Designing a nanobody against an acyl carrier protein

How can a binder cover greasy side chains when acidic ones sit right beside them? That was the problem posed by this site on an acyl carrier protein from Bacillales, where leucines and valines shared a helical surface with glutamates, next to a glycine-containing loop. All structures and binding effects described here were computed, and none was measured.

Target sequence: MSVKKQVCVLLSDQGCGVLPVDEIGEDMGLFEIGFDSLRYMEFIVLLEEHYGIQWPDDALEISSATKVKDMIGVLEGCL

Starting nanobody: QVQLVESGGGLVQAGGSLRLSCGASGTTFSKYRFGWYRQASGKQRELVASISPSGKTIYADSVKGRFTISRDNAKNTVYLQMNSLKPEDTAVYYCKALRFSDEPIYHYWGQGTQVTVSS

This is the structural model for those sequences.
């Protein structure tokens, strides 16, 4: 499974989120797909433990501008 | 398949304590992240606390300092110690198990246990 697919599945109701994976697009915002800071911290912890990486400090907070594709980019940069 | 069974709910007066247990069967317990969620009547289910496979914990602000999540990998059990209970903690509490892997993500819910905090 690609990094892109794994991120989208973890952001979905199969993982930390609330929407079906089919409803999650790369250009959608994290708040738009129902995330908050608590769900985001959970998402980060799970990725860090699975991949053995450290999420960048400058990406620890989300805003209204934070998108799904940004998460894919951050993870790819850590791998 | 993983089966999750919550227990330990009940009626308690404000300021009291309860300890919830979530027993897990049918899989490799140590690889799962566990979370406690709660759903008050007429509200959406919310994450209360979670514990990662390595033991890292996360808490909702509304319960920090009062609730403690823990796991006992030898007993395949997750606990939620709830102290200084308030009426707003009244809800059905659910245990959720999540295993993130390369293929596929596995997740399971328990049936829930009622916690009622009277004033």
């Amino acid at each position: 499974m690609s990094v892109k697919k794994q991120v989208c599945v973890l952001l979905s109701d199969q993982g930390c989120g609330v929407l079906p994976v089919d409803e999650i697009g790369e250009d959608m915002g994290l708040f738009e797909i129902g995330f908050d800071s608590l769900r985001y911290m959970e998402f980060i912890v799970l990725l860090e433990e699975h991949y053995g990486i450290q999420w960048p400090d400058d990406a620890l907070e989300i805003s209204s501008a934070t998108k799904v594709k940004d998460m894919i980019g951050v993870l790819e940069g850590c791998l | 398949q993983v089966q999750l069974v919550e227990s330990g709910g009940g009626l308690v007066q404000a300021g009291g304590s309860l300890r919830l247990s979530c027993g897990a069967s049918g899989t490799t317990f140590s690889k799962y992240r566990f979370g406690w969620y709660r759903q008050a009547s007429g509200k959406q289910r919310e994450l209360v606390a979670s514990i990662s496979p390595s033991g890292k914990t996360i808490y909702a602000d509304s319960v920090k300092g009062r609730f403690t999540i823990s796991r006992d990998n030898a007993k395949n059990t997750v606990y939620l110690q709830m102290n200084s209970l308030k009426p707003e903690d009244t809800a059905v509490y659910y245990c959720k198990a999540l295993r993130f892997s390369d293929e596929p993500i596995y997740h399971y819910w328990g049936q829930g246990t009622q916690v009622t905090v009277s004033s």

Numbering ran sequentially along each chain, without an antibody scheme. Every mutation was made in the binder, and each step was compared with the working design, the best so far.

1. We began with S to G at position 54, F to K at 100 and S to Q at 101. S54 had hydrogen-bonded to target E49, F100 had nestled against target Q6, L10, L47 and H50, and the S101 backbone had bonded to Q6. The modelled interface deteriorated sharply, leaving no reliable pose. Burying lysine among leucines was one plausible cost.

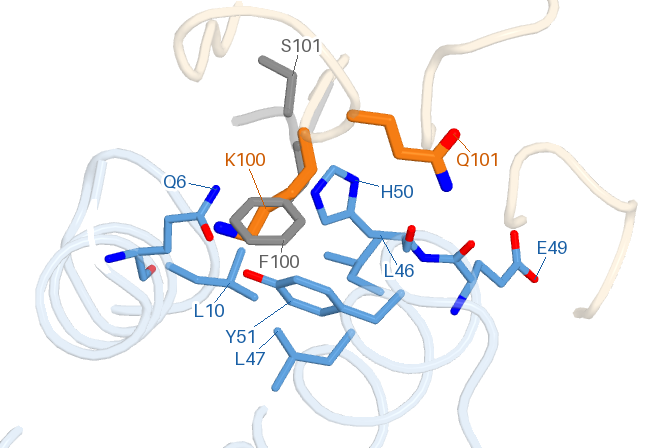
F100K and S101Q, overlaid on the earlier pose near target Q6, L10 and H50, with old side chains gray, new ones orange and target residues blue. Only one of the repeated predictions is pictured each time, with dashes for its possible hydrogen bonds; the text follows the consensus of the predictions, so the two can differ.

2. Next came P to K at position 53, Y to V at 59 and K to Y at 96. The first two had grazed target E49 and L38, respectively, while K96 had bonded to the target's G15 backbone. The modelled interface deteriorated, and placement became uncertain. Losing the lysine's bond may have contributed.

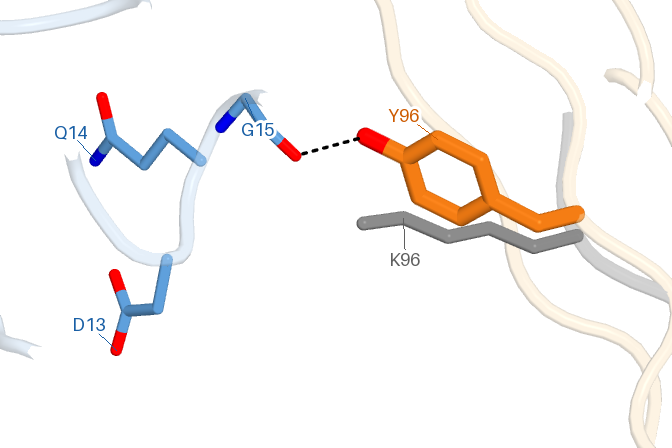
K96Y beside target D13, Q14 and G15.

3. This step combined R to Q at position 33, S to V at 50 and L to V at 98. R33 had paired with target E42 and touched L46, S50 had brushed E42, and L98 had rested on G15. The modelled interface held steady. Q33 and V98 contacted target L46, while V50 met E42. A new bond from binder Y37 to E42 perhaps offset the lost salt bridge.

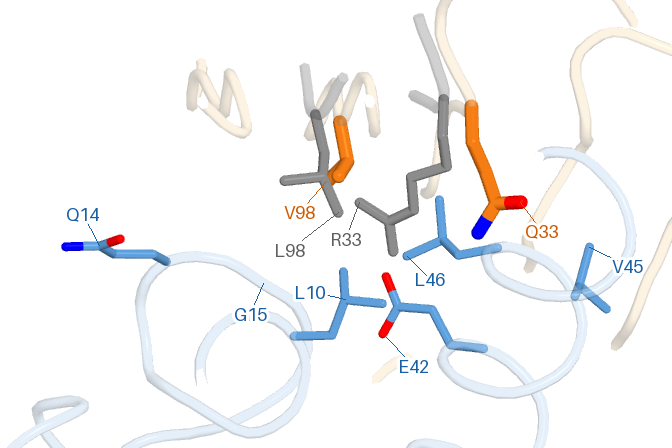
R33Q and L98V near target G15, E42 and L46.

4. The mutations were I to T at position 58, F to Y at 100 and D to N at 102. I58 had covered target L38, M41, E42 and V45, F100 had occupied the patch around L10, and D102 had bonded to H50. A large deterioration followed, and the modelled interface lost its definition. Hydroxyls at two greasy contacts may have been costly.

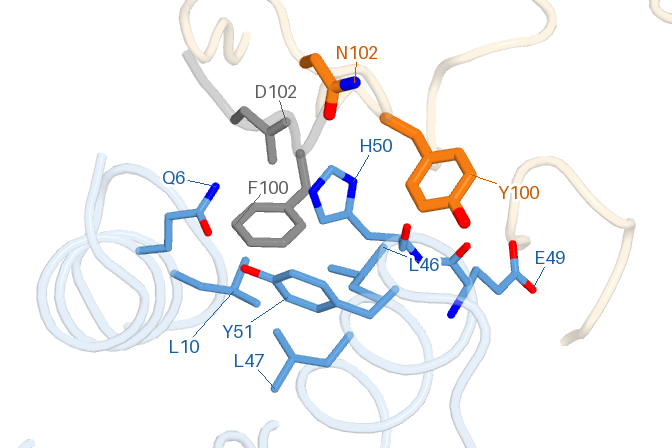
F100Y and D102N, overlaid on the earlier pose near target L10, L47 and H50.

5. S to G at position 52 removed a hydroxyl that had bonded to target E49. The modelled interface was essentially unchanged. Binder S54 also lost its bonds to E49, but binder R33 moved its salt bridge there from target E42, apparently compensating.

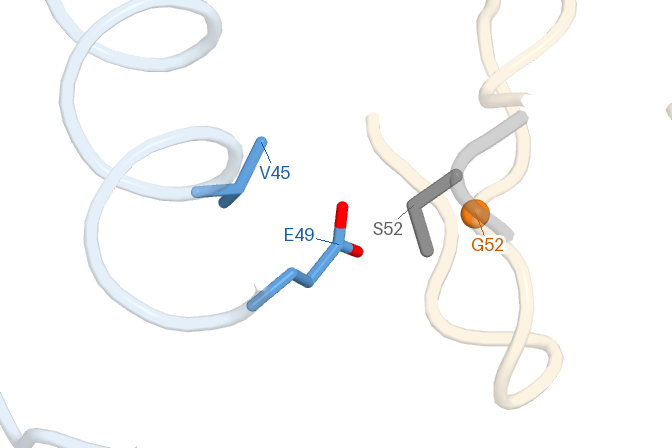
S52G near target V45 and E49.

6. K to I at position 56 replaced a lysine lying against target V45. The modelled interface deteriorated, with no dependable pose. With target E48 and E49 nearby, a long, positive side chain probably suited this spot better than a branched hydrocarbon.

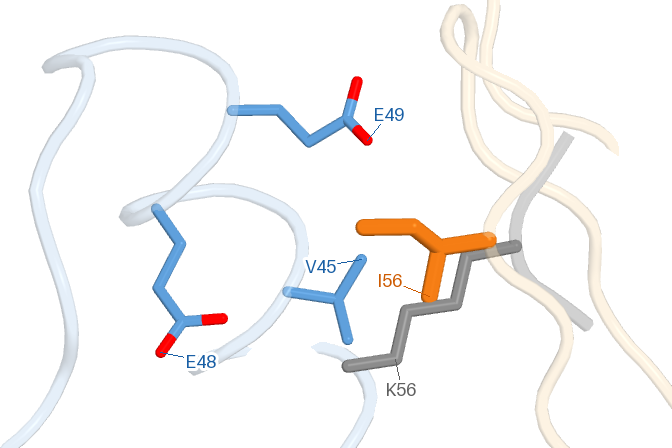
K56I near target V45, E48 and E49.

7. S to N at position 52 came with E to Q at 103. The serine had bonded to target E49, and the glutamate had skimmed M1. The modelled interface deteriorated greatly and could not be placed reliably. Since glycine had been tolerated at 52, crowding by asparagine seemed possible, though untested alone.

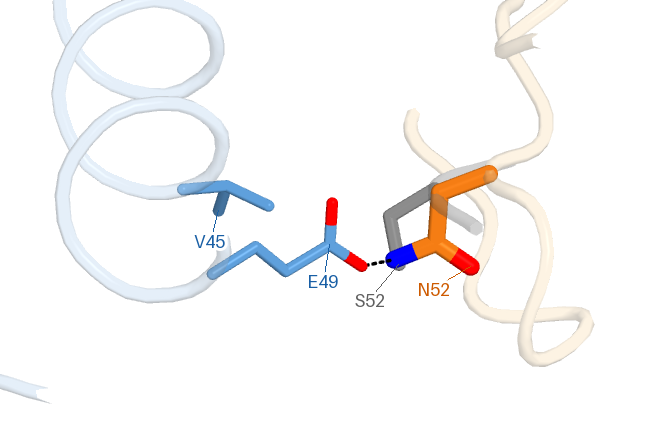
S52N near target V45 and E49.

8. L to S at position 98 altered the residue resting on target G15. This alone made the modelled interface deteriorate severely, leaving the pose unresolved. Valine had been accepted here, so the position probably needed some nonpolar bulk.

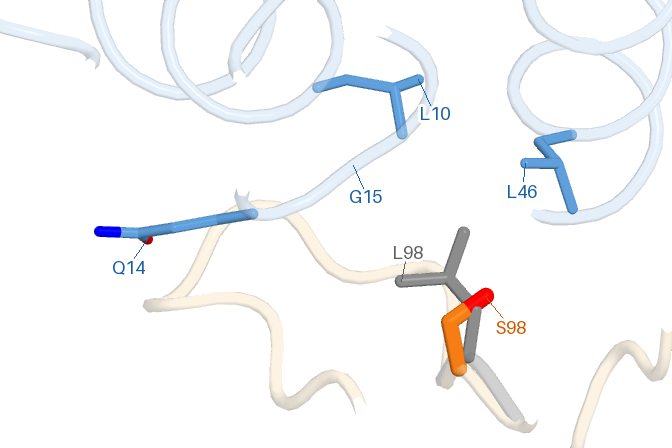
L98S, overlaid on the earlier pose near target G15 and L46.

9. R to S at position 33 and H to G at 107 shortened residues that had met target E42 and L46, and target Q14, respectively. Overall, the modelled interface stayed level. S33 scarcely reached L46, but G107 bonded to Q14 backbone to backbone, and binder Y37 again engaged E42. The arginine's salt bridge looked replaceable.

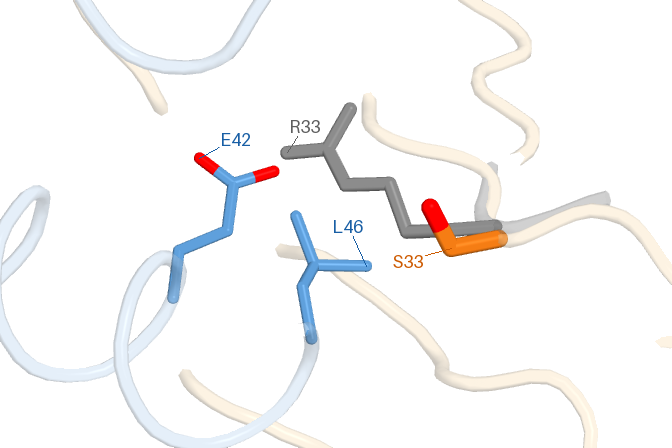
R33S near target E42 and L46.

10. F to L at position 100 exchanged the ring lying against target Q6, L10, L47 and H50. The modelled interface improved, and this became the working design. L100 contacted target L10, L46 and H50, while binder D102 gained a backbone bond to target M1. Leucine probably fitted between the helices more comfortably than a flat ring.

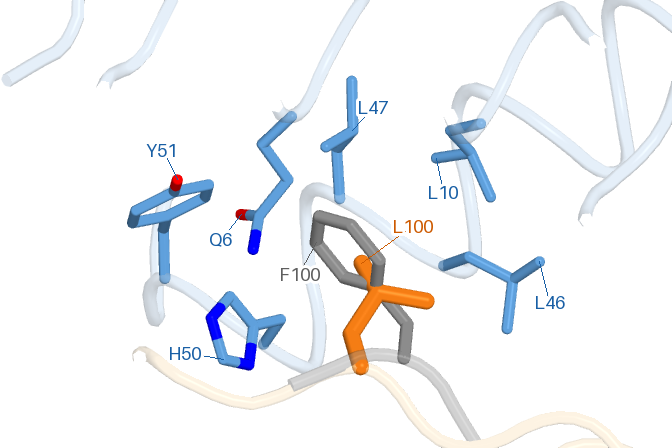
F100L among target L10, L46, L47 and H50.

11. S to D at position 50 changed a residue at the edge of target E42. The deterioration was large, with no trustworthy pose for the modelled interface. Repulsion between neighbouring carboxylates was the likely cause, since uncharged valine had been tolerated.

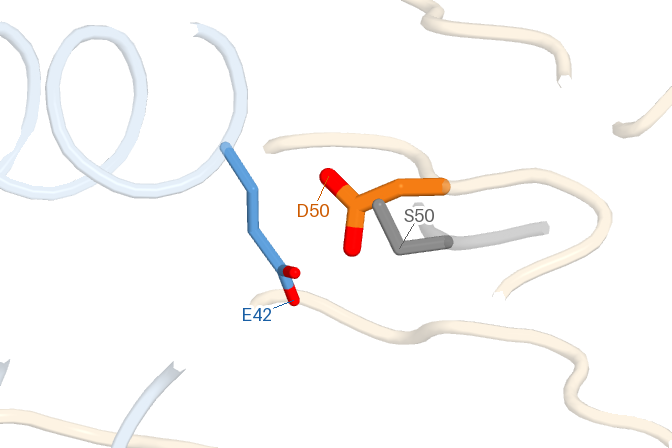
S50D beside target E42.

12. This step joined R to L at position 33, K to R at 56 and I to V at 105. R33 had engaged target E42 and L46, K56 had touched V45, and I105 had covered V9 and L10. The modelled interface improved greatly, and all three were carried forward. L33 kept both neighbours without the salt bridge, R56 added one to target E48, and V105 retained its contacts. Better placement of nonpolar surface and charge may have helped, but no mutation was isolated.

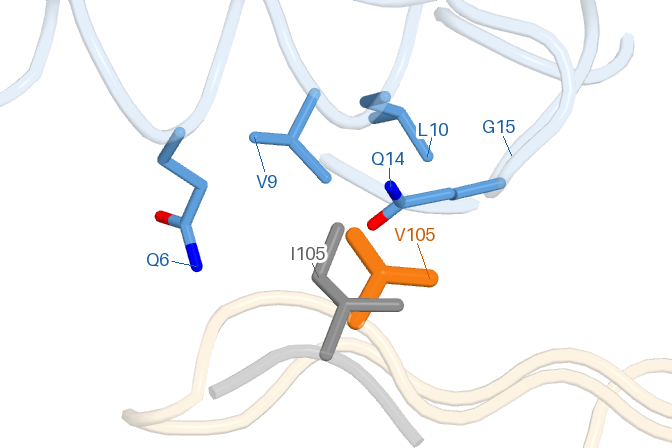
I105V near target V9 and L10.

13. Then came S to T at position 101 and P to E at 104. The backbones of both had bonded to target Q6, and the proline had also touched M1, Q6 and V9. The modelled interface improved, so both entered the working design. T101 kept its bond, whereas E104 merely grazed M1. Binder L100 and D102 gained bonds to target H50, and D102 another to M1, suggesting that the loop had resettled.

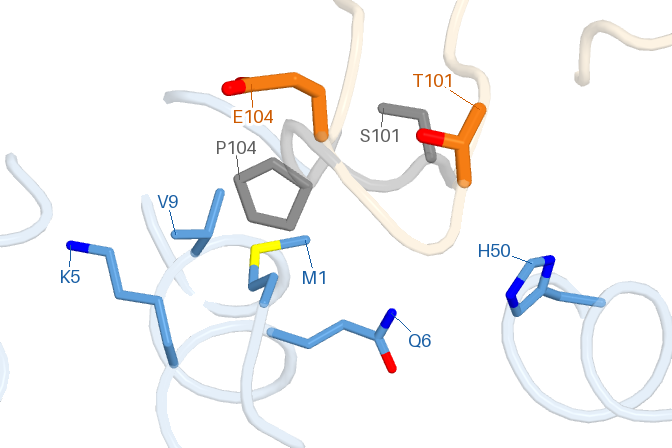
S101T and P104E near target M1, Q6 and H50.

14. The mutations were S to E at position 52, S to Y at 54 and H to Q at 107. Both serines had bonded to target E49, and the histidine to the Q14 backbone. The modelled interface deteriorated markedly. Q107 bonded to target D13 instead, while E52 and Y54 touched E49 without bonding. Setting E52 against a like charge was a probable liability.

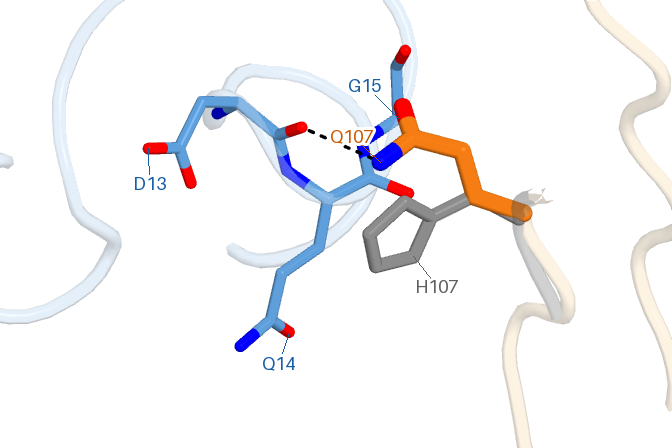
H107Q beside target D13, Q14 and G15.

15. L to A at position 98 accompanied E to L at 104. L98 had spanned target G15 and L46, while E104 had brushed M1. The result was a steep deterioration of the modelled interface. A98 hardly reached L46, L104 added no contact, and binder S50 lost target E42. As in step 8, too little bulk at 98 was the likely problem.

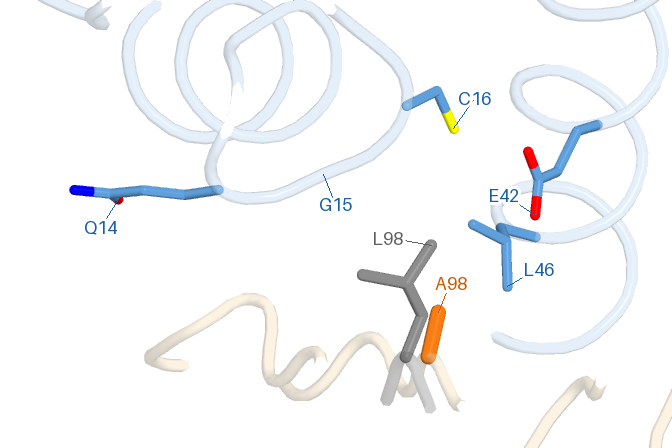
L98A near target G15, E42 and L46.

16. Here we had L to K at position 33, P to G at 53 and S to I at 54. L33 had lain against target E42 and L46, P53 had grazed E49, and S54 had bonded to it. The modelled interface deteriorated heavily. K33 reached the E42 backbone, but I54 touched E49 without bonding and binder S50 lost E42. Leaving these carboxylates with fewer partners may explain it.

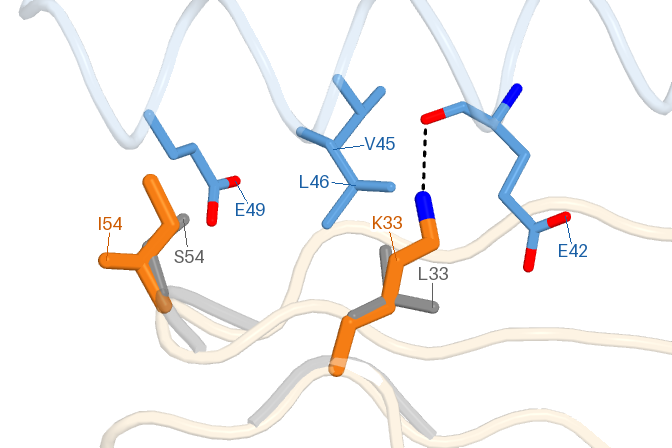
L33K and S54I near target E42, L46 and E49.

17. This step made S to T at position 54, Y to S at 59 and T to S at 101. These residues had, in turn, bonded to target E49, skimmed L38 and bonded to Q6. Little changed in the modelled interface. Those contacts all survived, presumably because threonine retained a hydroxyl, position 59 was peripheral and position 101 used its backbone.

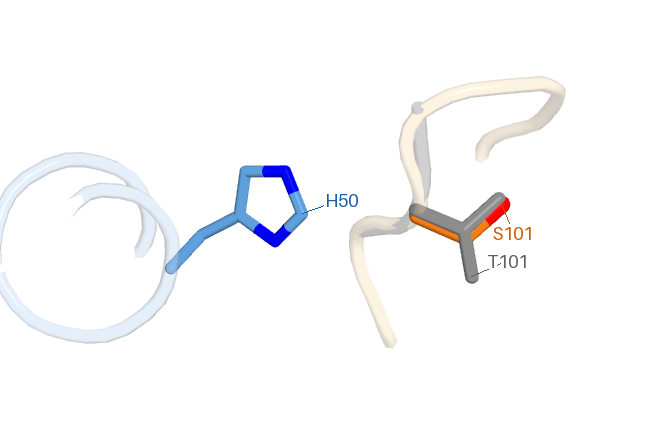
T101S near target H50.

18. L to G at position 33 came with S to R at 50 and T to A at 101. L33 had covered target E42 and L46, S50 had bonded to E42, and T101 to Q6. The modelled interface deteriorated substantially. R50 formed a salt bridge with E42 and A101 kept the backbone bond, but G33 made no lasting contact. The new charge pair apparently could not offset the lost packing.

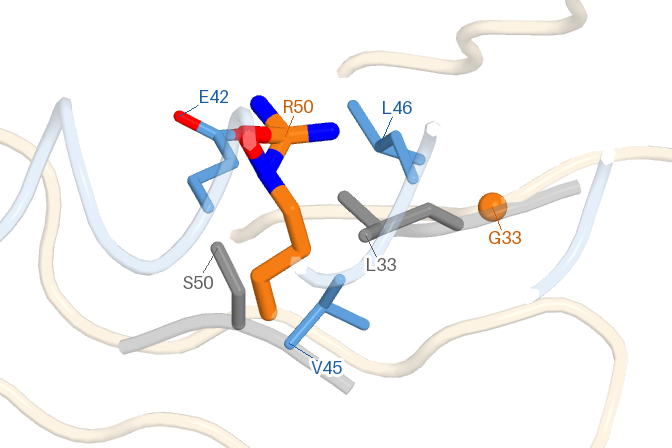
S50R and L33G near target E42, V45 and L46.

19. L to G at position 33 was paired with V to F at 105, replacing contacts with target E42 and L46, and with V9 and L10. The modelled interface deteriorated badly. G33 again lost contact. F105 extended to target Q14 and G15, while binder H107 lost its bond to Q14. A gap at 33, crowding at 105, or both could have been responsible.

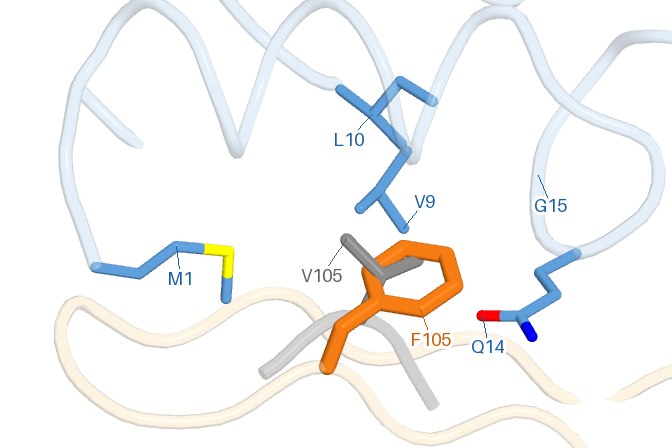
V105F near target V9, L10, Q14 and G15.

The best design was that of step 13, carrying L33, R56, L100, T101, E104 and V105. Its modelled interface was confidently placed and greatly improved over the start.

Final nanobody: QVQLVESGGGLVQAGGSLRLSCGASGTTFSKYLFGWYRQASGKQRELVASISPSGRTIYADSVKGRFTISRDNAKNTVYLQMNSLKPEDTAVYYCKALRLTDEEVYHYWGQGTQVTVSS

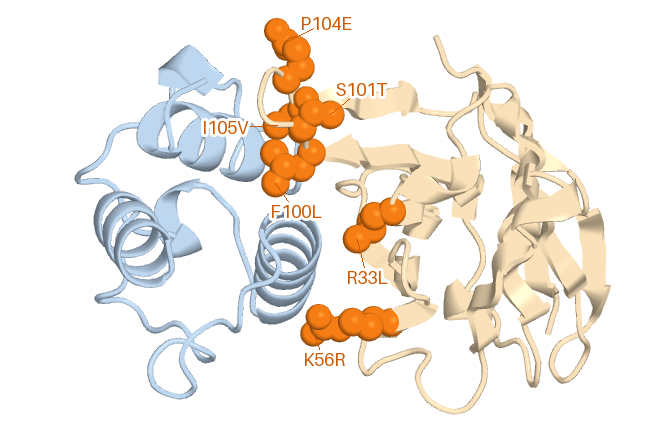
The final complex, with the target pale blue, the binder pale orange and side chains differing from the start as orange spheres.

What did this target want? The predictions favored moderately sized aliphatic side chains at binder positions 33, 58, 98, 100 and 105, covering the target's nonpolar surface around L10, L38 and L46. Single mutations gave the clearest evidence, supporting leucine over phenylalanine at 100 and over serine at 98.

Around the target's glutamates, they favored small hydroxyl residues at binder positions 50, 52 and 54, and a long positive side chain at 56, where arginine reached target E48. Binder K96 and H107 held the target's loop backbone, while T101 and D102 met target Q6 and H50.

The predictions argued against acids facing target E42 or E49, isoleucine at binder position 56 and very small residues at 98. Less certainly, because other mutations came with them, they disfavored glycine at 33, bulky residues at 52 and 54, and polar groups at 100.